Mutating a nanobody against a ribosomal-protein-alanine N-acetyltransferase

Our target is a ribosomal-protein-alanine N-acetyltransferase from Lishizhenia, or possibly one domain of it. The site spans two helical stretches and the neighbouring strands and loops, with a mix of hydrophobic and polar residues.

The target sequence: MIVKTTGPYKLLLLFPKDIHTLFKEQDKAYIMNFFGYSSEAEFEKLQRMHKEGMTTYRYSLALGVVQNEQGMTIGHTGYHIWNKDHRNAELFYSLKSDEYKRKGIMSSVVPLVLQVGFEHMKLHRVQARVAAWNTASIRLLEKLGFQKEGIHQQDYFYEGQFSDSICYSLLTEE

The starting nanobody: EVQLVESGGGVVQPGGSLRLSCVASRIPIRRTVMAWYRQTPGNQRDWLATINRGGNTNYADSVKGRFTVSRDNAKNTVYLQMNSLRPEDTALYYCRDVFYDYWGQGTLVTVSS

This is the structural model for those sequences.
């Protein structure tokens, strides 16, 4: 598990081994509180991934929680679809509630996730897919040096609507 | 200790040009993402431009087409070429190491008739 801090926020990144250890050593209530899960469905999804061994690239991930000063989980970030042979992964980030938005939280945290991706995970390429309507995420990726690669037509379904997503990438220098 | 040092600020008339430099020490800029920001009194720092490790660039809408960010890895230096300057470009200009969150002290640009 990798722990990093930025201002009042803490990032805790768990790899598959850390998730297996968590299920071995902790009960359901602890795990749900740690990830800030409020539904059985969220917990059951993670439990299924653990029980299935997390041995495929679909389950090869870095799953991060963002904690505030009080130790409460306020968001998630990290990598999924981690292909170790091709050294790429997809960045994700989200906040649990709209009340946390527009406070620069992910602007402060995502650089730490990128450091882990390039320096620890040895990624060559980090990609991100963003709904075309999500101007805040687009600006964040641009500030971080991501480059637009194209548009995936109607590949994102949200609140009863299909929308385009924009693919962004950032490469290592190696 | 890592240091970023901006230079090239000064006074220029509207429509004029300036080139800012940011020299980094104790960190190779080829390994990070570099950016330019500016700040006016009483306001937060505004993002202007970013250059990634591959030399690809992104610009804020307010400066797109007028400002150009570039880098020279051999000199460990990032540049901001500012053309068609306007009075509203008057600010303290900072360079930033985006991944490691280092900032320079800034260089003042004043655009006035």

Every structure and binding effect here is computed; nothing has been measured. Each round mutates the best design so far, which we call the parent. Mutated residues always belong to the nanobody, and the residues they touch belong to the target.

1. We begin in CDR2 with Asn56Gly, at an asparagine that rests against the target's Gln147. The modelled interface improves, and this design becomes the parent. Glycine only grazes Gln147, so added contact is not the explanation. Perhaps it frees the loop backbone, or removes a short polar side chain that fits awkwardly here.

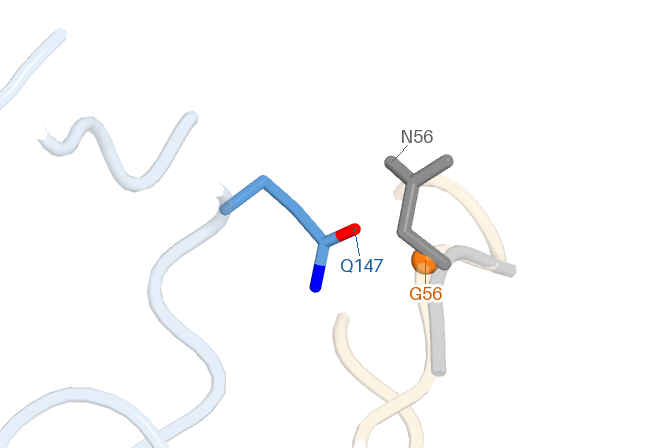
Asn56Gly beside Gln147, with the old side chain in gray, the new residue in orange and the target's residues in blue. Each close-up shows one of several predicted models, with close polar atoms joined by dashes; the description keeps to bonds found in a majority of the models.

2. Next comes Arg53Met/Gly54Ala, also in CDR2. Arg53 lies against the target's Phe118, Thr172 and Glu173 and hydrogen-bonds to the Leu171 backbone, while Gly54 has no lasting partner. Computed binding goes up, and we keep both mutations. Met53 settles on Phe118, Leu170 and Thr172, Ala54 brushes Leu171 and Thr172, and the nanobody's Trp47 loses contact with Arg139. Methionine plausibly suits this hydrophobic patch better than a charged arginine, though we cannot divide the credit.

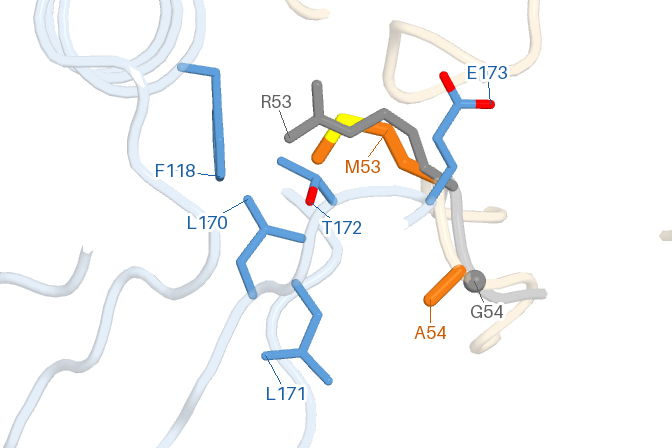
Arg53Met/Gly54Ala with the target's Phe118 and Leu170 through Glu173.

3. Now consider Arg31His/Met53Ala. Arg31, in CDR1, makes no persistent contact, and Met53 covers Phe118, Leu170 and Thr172. The pair is predicted to impair binding, so the parent stays. Ala53 retains only Thr172, and His31 just reaches Thr172 and Glu174. Uncovering the hydrophobic patch is the likely cost.

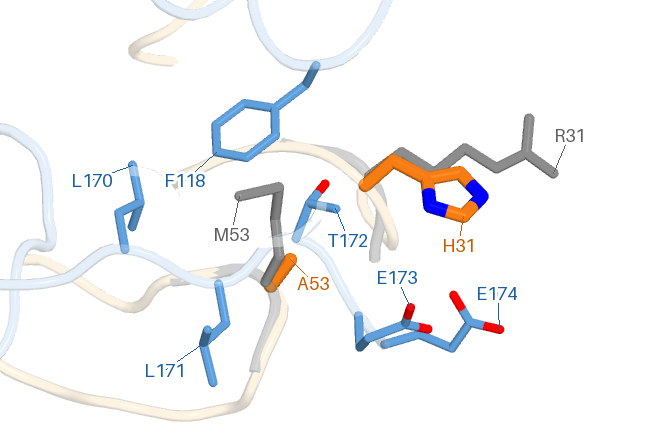
Arg31His/Met53Ala with the target's Phe118 and Leu170 through Glu174.

4. Arg31Gln/Tyr100Phe changes the same unengaged arginine along with a CDR3 tyrosine, which leans on Gln115 and Glu119 and hydrogen-bonds to the latter. Computed binding hardly moves, and we keep the parent. Gln31 finds no partner, and Phe100 rests on Gln115 alone. The hydroxyl's bond to Glu119 therefore seems dispensable.

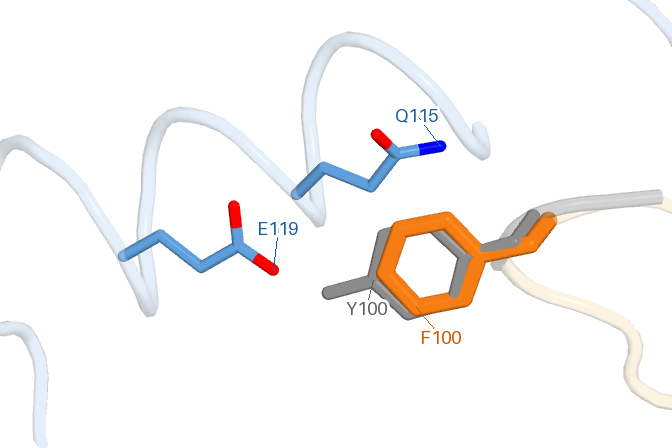
Tyr100Phe with the target's Gln115 and Glu119.

5. In Val33Met/Thr57Asn, both old residues make only glancing contact: Val33 of CDR1 with Leu144, Gly145 and Leu170, and Thr57 of CDR2 with Gln147. The modelled interface deteriorates sharply, and the pair is dropped. The nanobody docks differently, with Met33 against Pro111 and Leu112 and Asn57 unengaged. Methionine may be too long for the space valine occupies, although position 57 could also be responsible.

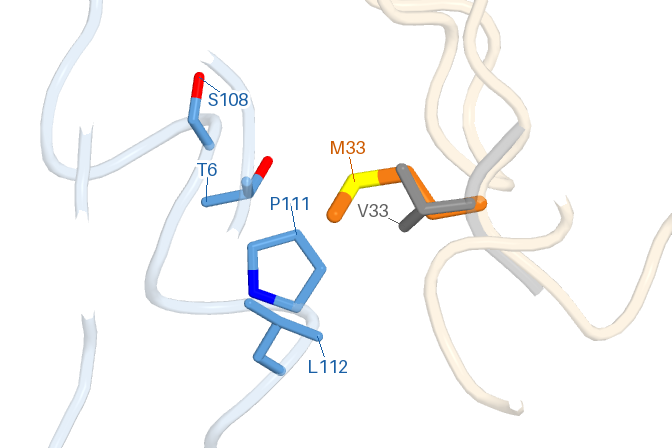
Val33Met with the target's Thr6, Ser108, Pro111 and Leu112, the parent overlaid on the variant's pose.

6. Phe99Pro takes us back to CDR3. The phenylalanine ring sits among the target's Leu114, Phe118 and Leu170, and its backbone hydrogen-bonds to Gln115. Computed binding goes down steeply, so phenylalanine stays. Proline preserves the backbone bond but loses all the ring's packing. That points to hydrophobic burial as this position's main contribution, though proline may also strain the loop.

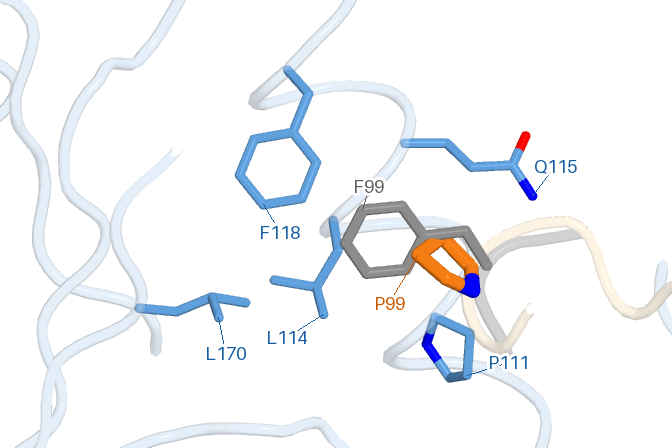
Phe99Pro with the target's Pro111, Leu114, Gln115, Phe118 and Leu170.

7. Still in CDR3, we have Val98Gln/Tyr100Arg. Val98 skims Pro111, Lys143 and Leu144, and Tyr100 engages Gln115 and Glu119. The modelled interface is about as good as before, and the parent stands. Gln98 hydrogen-bonds to the Lys143 backbone, Arg100 forms a salt bridge with Glu119, and the nanobody's Phe99 gains packing against Gln115. The new polar bonds may only repay the cost of shedding water and ordering flexible side chains.

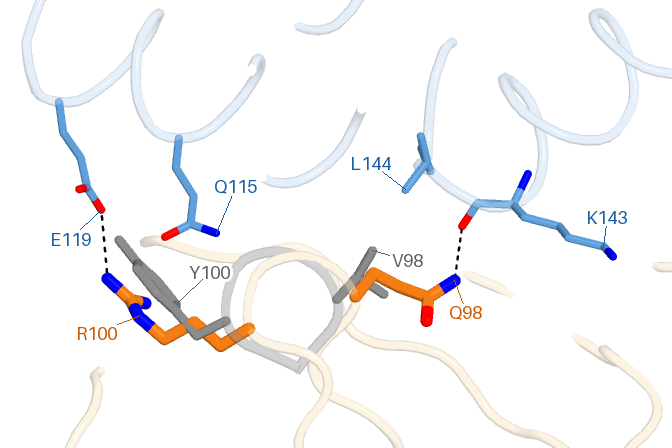
Val98Gln/Tyr100Arg with the target's Gln115, Glu119, Lys143 and Leu144.

8. Gly56Arg/Tyr100Asp replaces the glycine grazing Gln147 and the tyrosine on Gln115 and Glu119. Predicted binding is essentially unchanged, and neither mutation is kept. Arg56 lies along Gln147, and Asp100 hydrogen-bonds to Gln115. Elsewhere in the nanobody, Val33 closes on Leu170 and Val98 on Pro111, while Phe99 loses its backbone bond to Gln115. Position 100 appears to accept either charge, unless the accompanying mutations mask an effect.

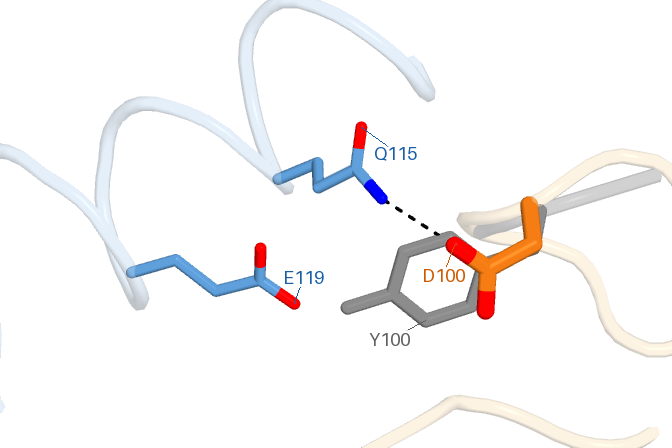
Tyr100Asp with the target's Gln115 and Glu119.

9. Gly56Arg/Asn58Lys combines that same change beside Gln147 with one further along CDR2. Asn58 rests on Glu142 and hydrogen-bonds to Gln147 and to the backbones of Glu142 and Phe146. This pair is predicted to impair binding severely, and we discard it. Arg56 again lies along Gln147, and Lys58 trades the hydrogen bonds for a salt bridge with Glu142. The nanobody's Trp47 comes off Glu142, while its Val33 gains Leu144. Since Arg56 seems tolerated in round 8, the loss of asparagine's network is the likelier cause.

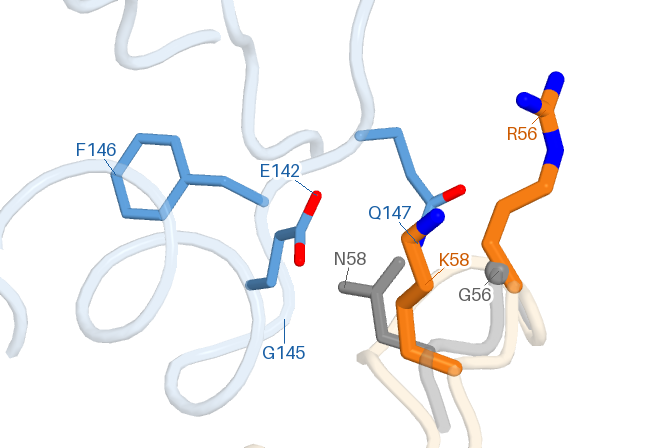
Gly56Arg/Asn58Lys with the target's Glu142, Gly145, Phe146 and Gln147.

10. We stay in CDR2 for Asn52Gln/Ala54Pro. Asn52 hydrogen-bonds to the Gly145 backbone and sits against Gly145 and Leu170, while Ala54 brushes Leu171 and Thr172. The modelled interface deteriorates greatly, and the parent remains. The variant cannot be placed reliably on the target, so we have no contacts to interpret. A longer amide might crowd the interface, or proline might distort the loop.

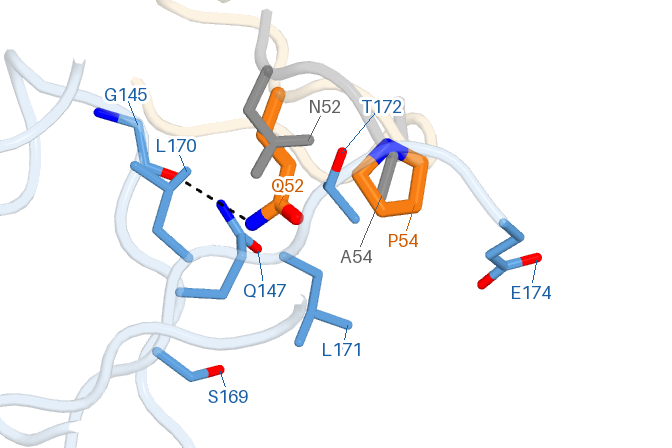
Asn52Gln/Ala54Pro with target residues including Gly145, Gln147, Leu170, Leu171 and Thr172.

11. Ala54Leu changes only that alanine at the edge of Leu171 and Thr172. Computed binding stays roughly level, so alanine is retained. Leucine presses against Leu171, Thr172 and Glu173, and the nanobody's Val33 gains Leu170. There seems to be room for bulk here, but covering a partly polar rim may bring little reward.

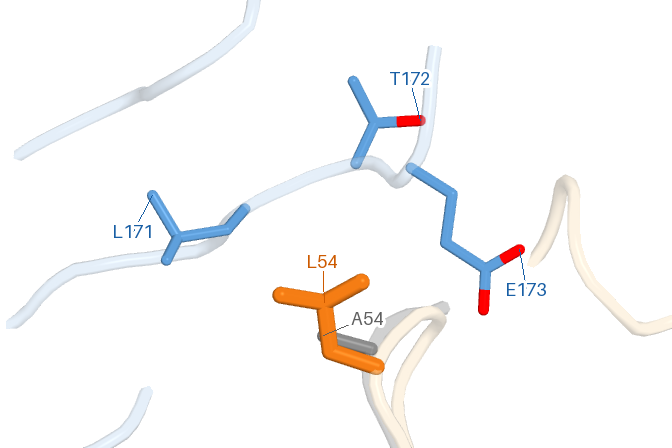
Ala54Leu with the target's Leu171, Thr172 and Glu173.

12. Next is Thr50Asp/Tyr100Phe. Thr50, in CDR2, hydrogen-bonds to the Lys143 backbone, and Tyr100 contacts Gln115 and Glu119. Computed binding goes far down, and neither mutation is carried forward. The nanobody adopts another pose, with Asp50 just reaching Thr6 and Phe100 against Glu119. Round 4 suggests that Phe100 is tolerated, so suspicion falls on aspartate. It cannot donate a hydrogen bond to a backbone carbonyl, and its charge would be costly to bury.

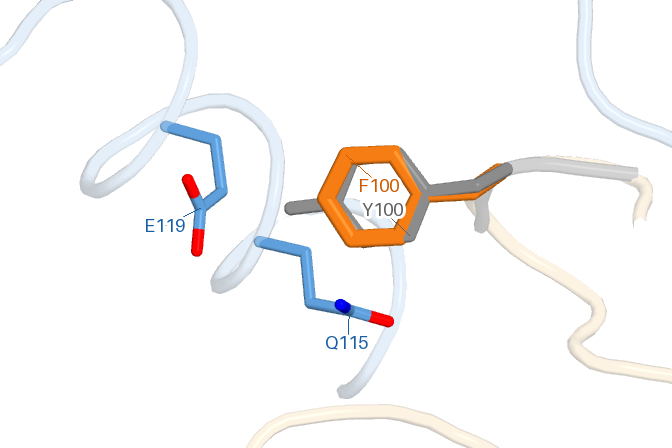
Tyr100Phe with the target's Gln115 and Glu119, the parent overlaid on the variant's pose.

13. Thr50Ser/Asn58Phe alters the threonine bonded to Lys143 and the asparagine bonded to Glu142, Phe146 and Gln147. Together they are predicted to impair binding greatly, and we stay with the parent. Ser50 preserves the backbone bond, and the nanobody's Val33 gains Leu144. Phe58 lies over Gly145, Phe146 and Gln147 without hydrogen bonds. As in round 9, the missing asparagine network is the probable cause.

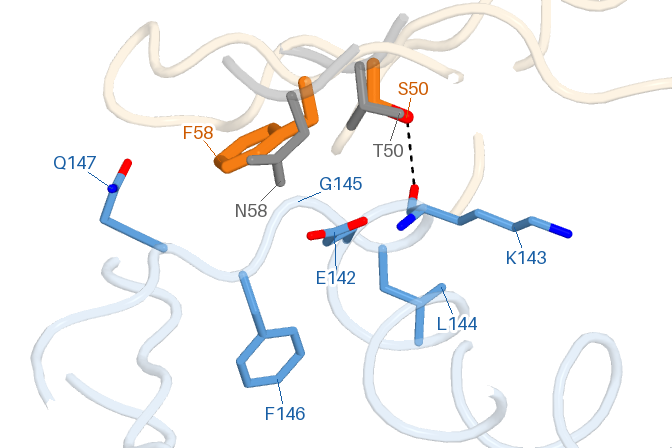
Thr50Ser/Asn58Phe with the target's Glu142 through Gln147.

14. With Arg31His/Asn52Pro, we change the unengaged arginine and the asparagine that bonds to Gly145 and touches Leu170. The modelled interface holds about steady, and the parent is unchanged. His31 has no stable partner, and Pro52 rests on Gly145 without the hydrogen bond. The nanobody also gains packing of Val33 on Leu170, Thr50 on Gly145 and Ala54 on Leu171. A compact residue at 52 may let its neighbours make up for the lost bond.

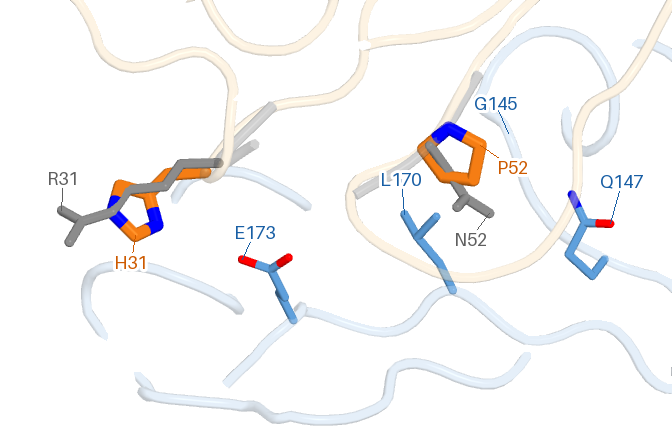
Arg31His/Asn52Pro with the target's Gly145, Gln147, Leu170 and Glu173.

15. Arg30Lys/Thr57Asp involves a CDR1 arginine lying against Glu173 and the threonine that skims Gln147. Computed binding goes down heavily, and the pair is set aside. No dependable docking emerges, so contacts cannot tell us why. Round 5 also replaces Thr57, hinting that threonine supports the shape of CDR2, but neither round isolates it.

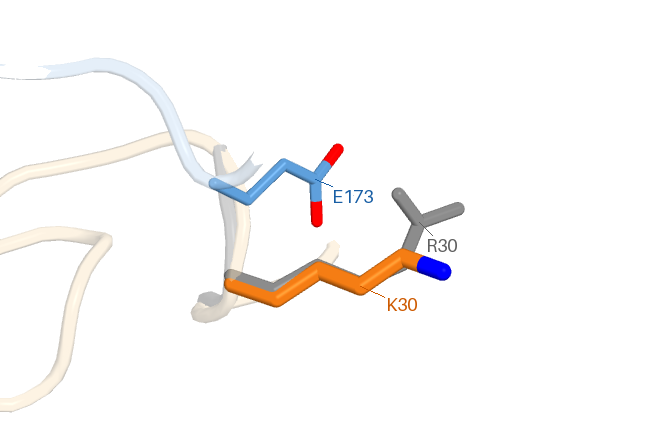
Arg30Lys with the target's Glu173, the variant overlaid on the parent's pose.

16. Gly56Thr revisits the glycine that grazes Gln147. The modelled interface deteriorates, so glycine stays. Threonine both touches Gln147 and hydrogen-bonds to it, so the contacts alone do not explain the result. Like the original asparagine, it holds polar bulk near the backbone, which may be harder to accommodate than glycine or a long, flexible arginine.

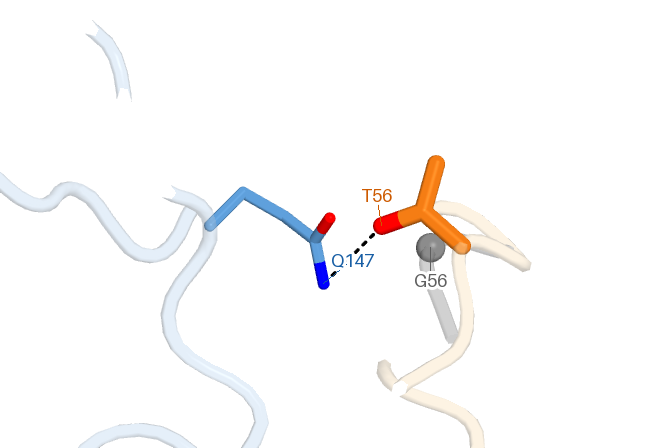
Gly56Thr with the target's Gln147.

17. Arg31Lys/Tyr100His changes the partnerless CDR1 arginine and the tyrosine that leans on Gln115 and bonds to Glu119. The pair is predicted to improve binding, and we keep it. Lys31 remains unengaged, while His100 rests on Gln115 and hydrogen-bonds to both Gln115 and Glu119. The nanobody's Val33 gains Leu170, its Val98 gains Pro111, and its Phe99 swaps the backbone bond to Gln115 for packing. A smaller ring that links both polar partners may seat CDR3 better, though lysine could contribute indirectly.

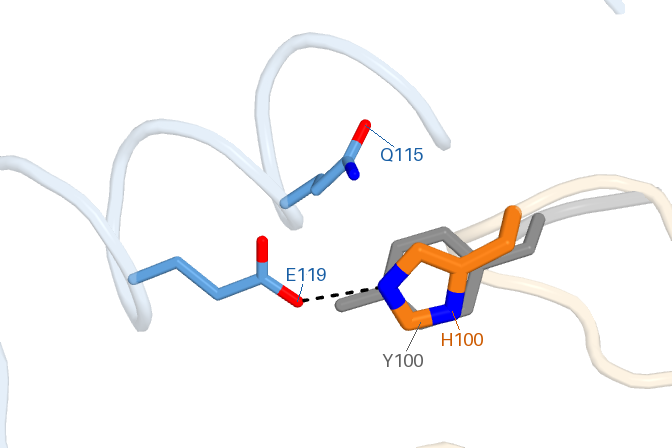
Tyr100His with the target's Gln115 and Glu119.

The best design overall is the one from round 17. It carries Arg31Lys/Arg53Met/Gly54Ala/Asn56Gly/Tyr100His, its interface is modelled with confidence, and its computed binding is far better than that of the starting nanobody.

The final sequence: EVQLVESGGGVVQPGGSLRLSCVASRIPIRKTVMAWYRQTPGNQRDWLATINMAGGTNYADSVKGRFTVSRDNAKNTVYLQMNSLRPEDTALYYCRDVFHDYWGQGTLVTVSS

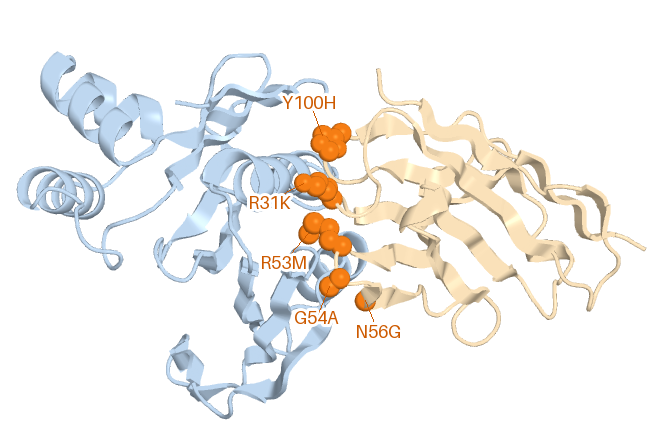
The whole final complex, with the target in pale blue, the nanobody in pale orange and the side chains that differ from the start as orange spheres.

So what does this target want from a binder? First, the predictions favor hydrophobic cover for its Leu114, Phe118 and Leu170. The nanobody supplies this with an aromatic ring at 99 and a long, nonpolar methionine at 53, and designs that shrink either lose computed binding.

Second, they favor small, neutral hydrogen-bonding side chains against the target backbone from Glu142 to Phe146. That means asparagine at nanobody position 58 and probably a hydroxyl at 50, with the framework's Trp47 resting on Glu142 and Lys143. Position 52 appears to suit a compact residue, either asparagine or proline.

Around this core, the predictions favor glycine over asparagine or threonine at 56, and accept alanine or leucine at 54. Position 100 tolerates varied chemistry, and the best design uses histidine there, introduced together with Lys31, to reach the target's Gln115 and Glu119.

Finally, the predictions argue against proline at 99 and against trading the Asn58 network for a salt bridge or a ring. With less certainty, because these mutations come only in pairs, they disfavor aspartate at 50, methionine at 33, Asn52Gln/Ala54Pro and replacement of Thr57. In these models, an extra contact at the rim counts for less than keeping the hydrophobic patch covered and the backbone bonds from positions 50 and 58 intact.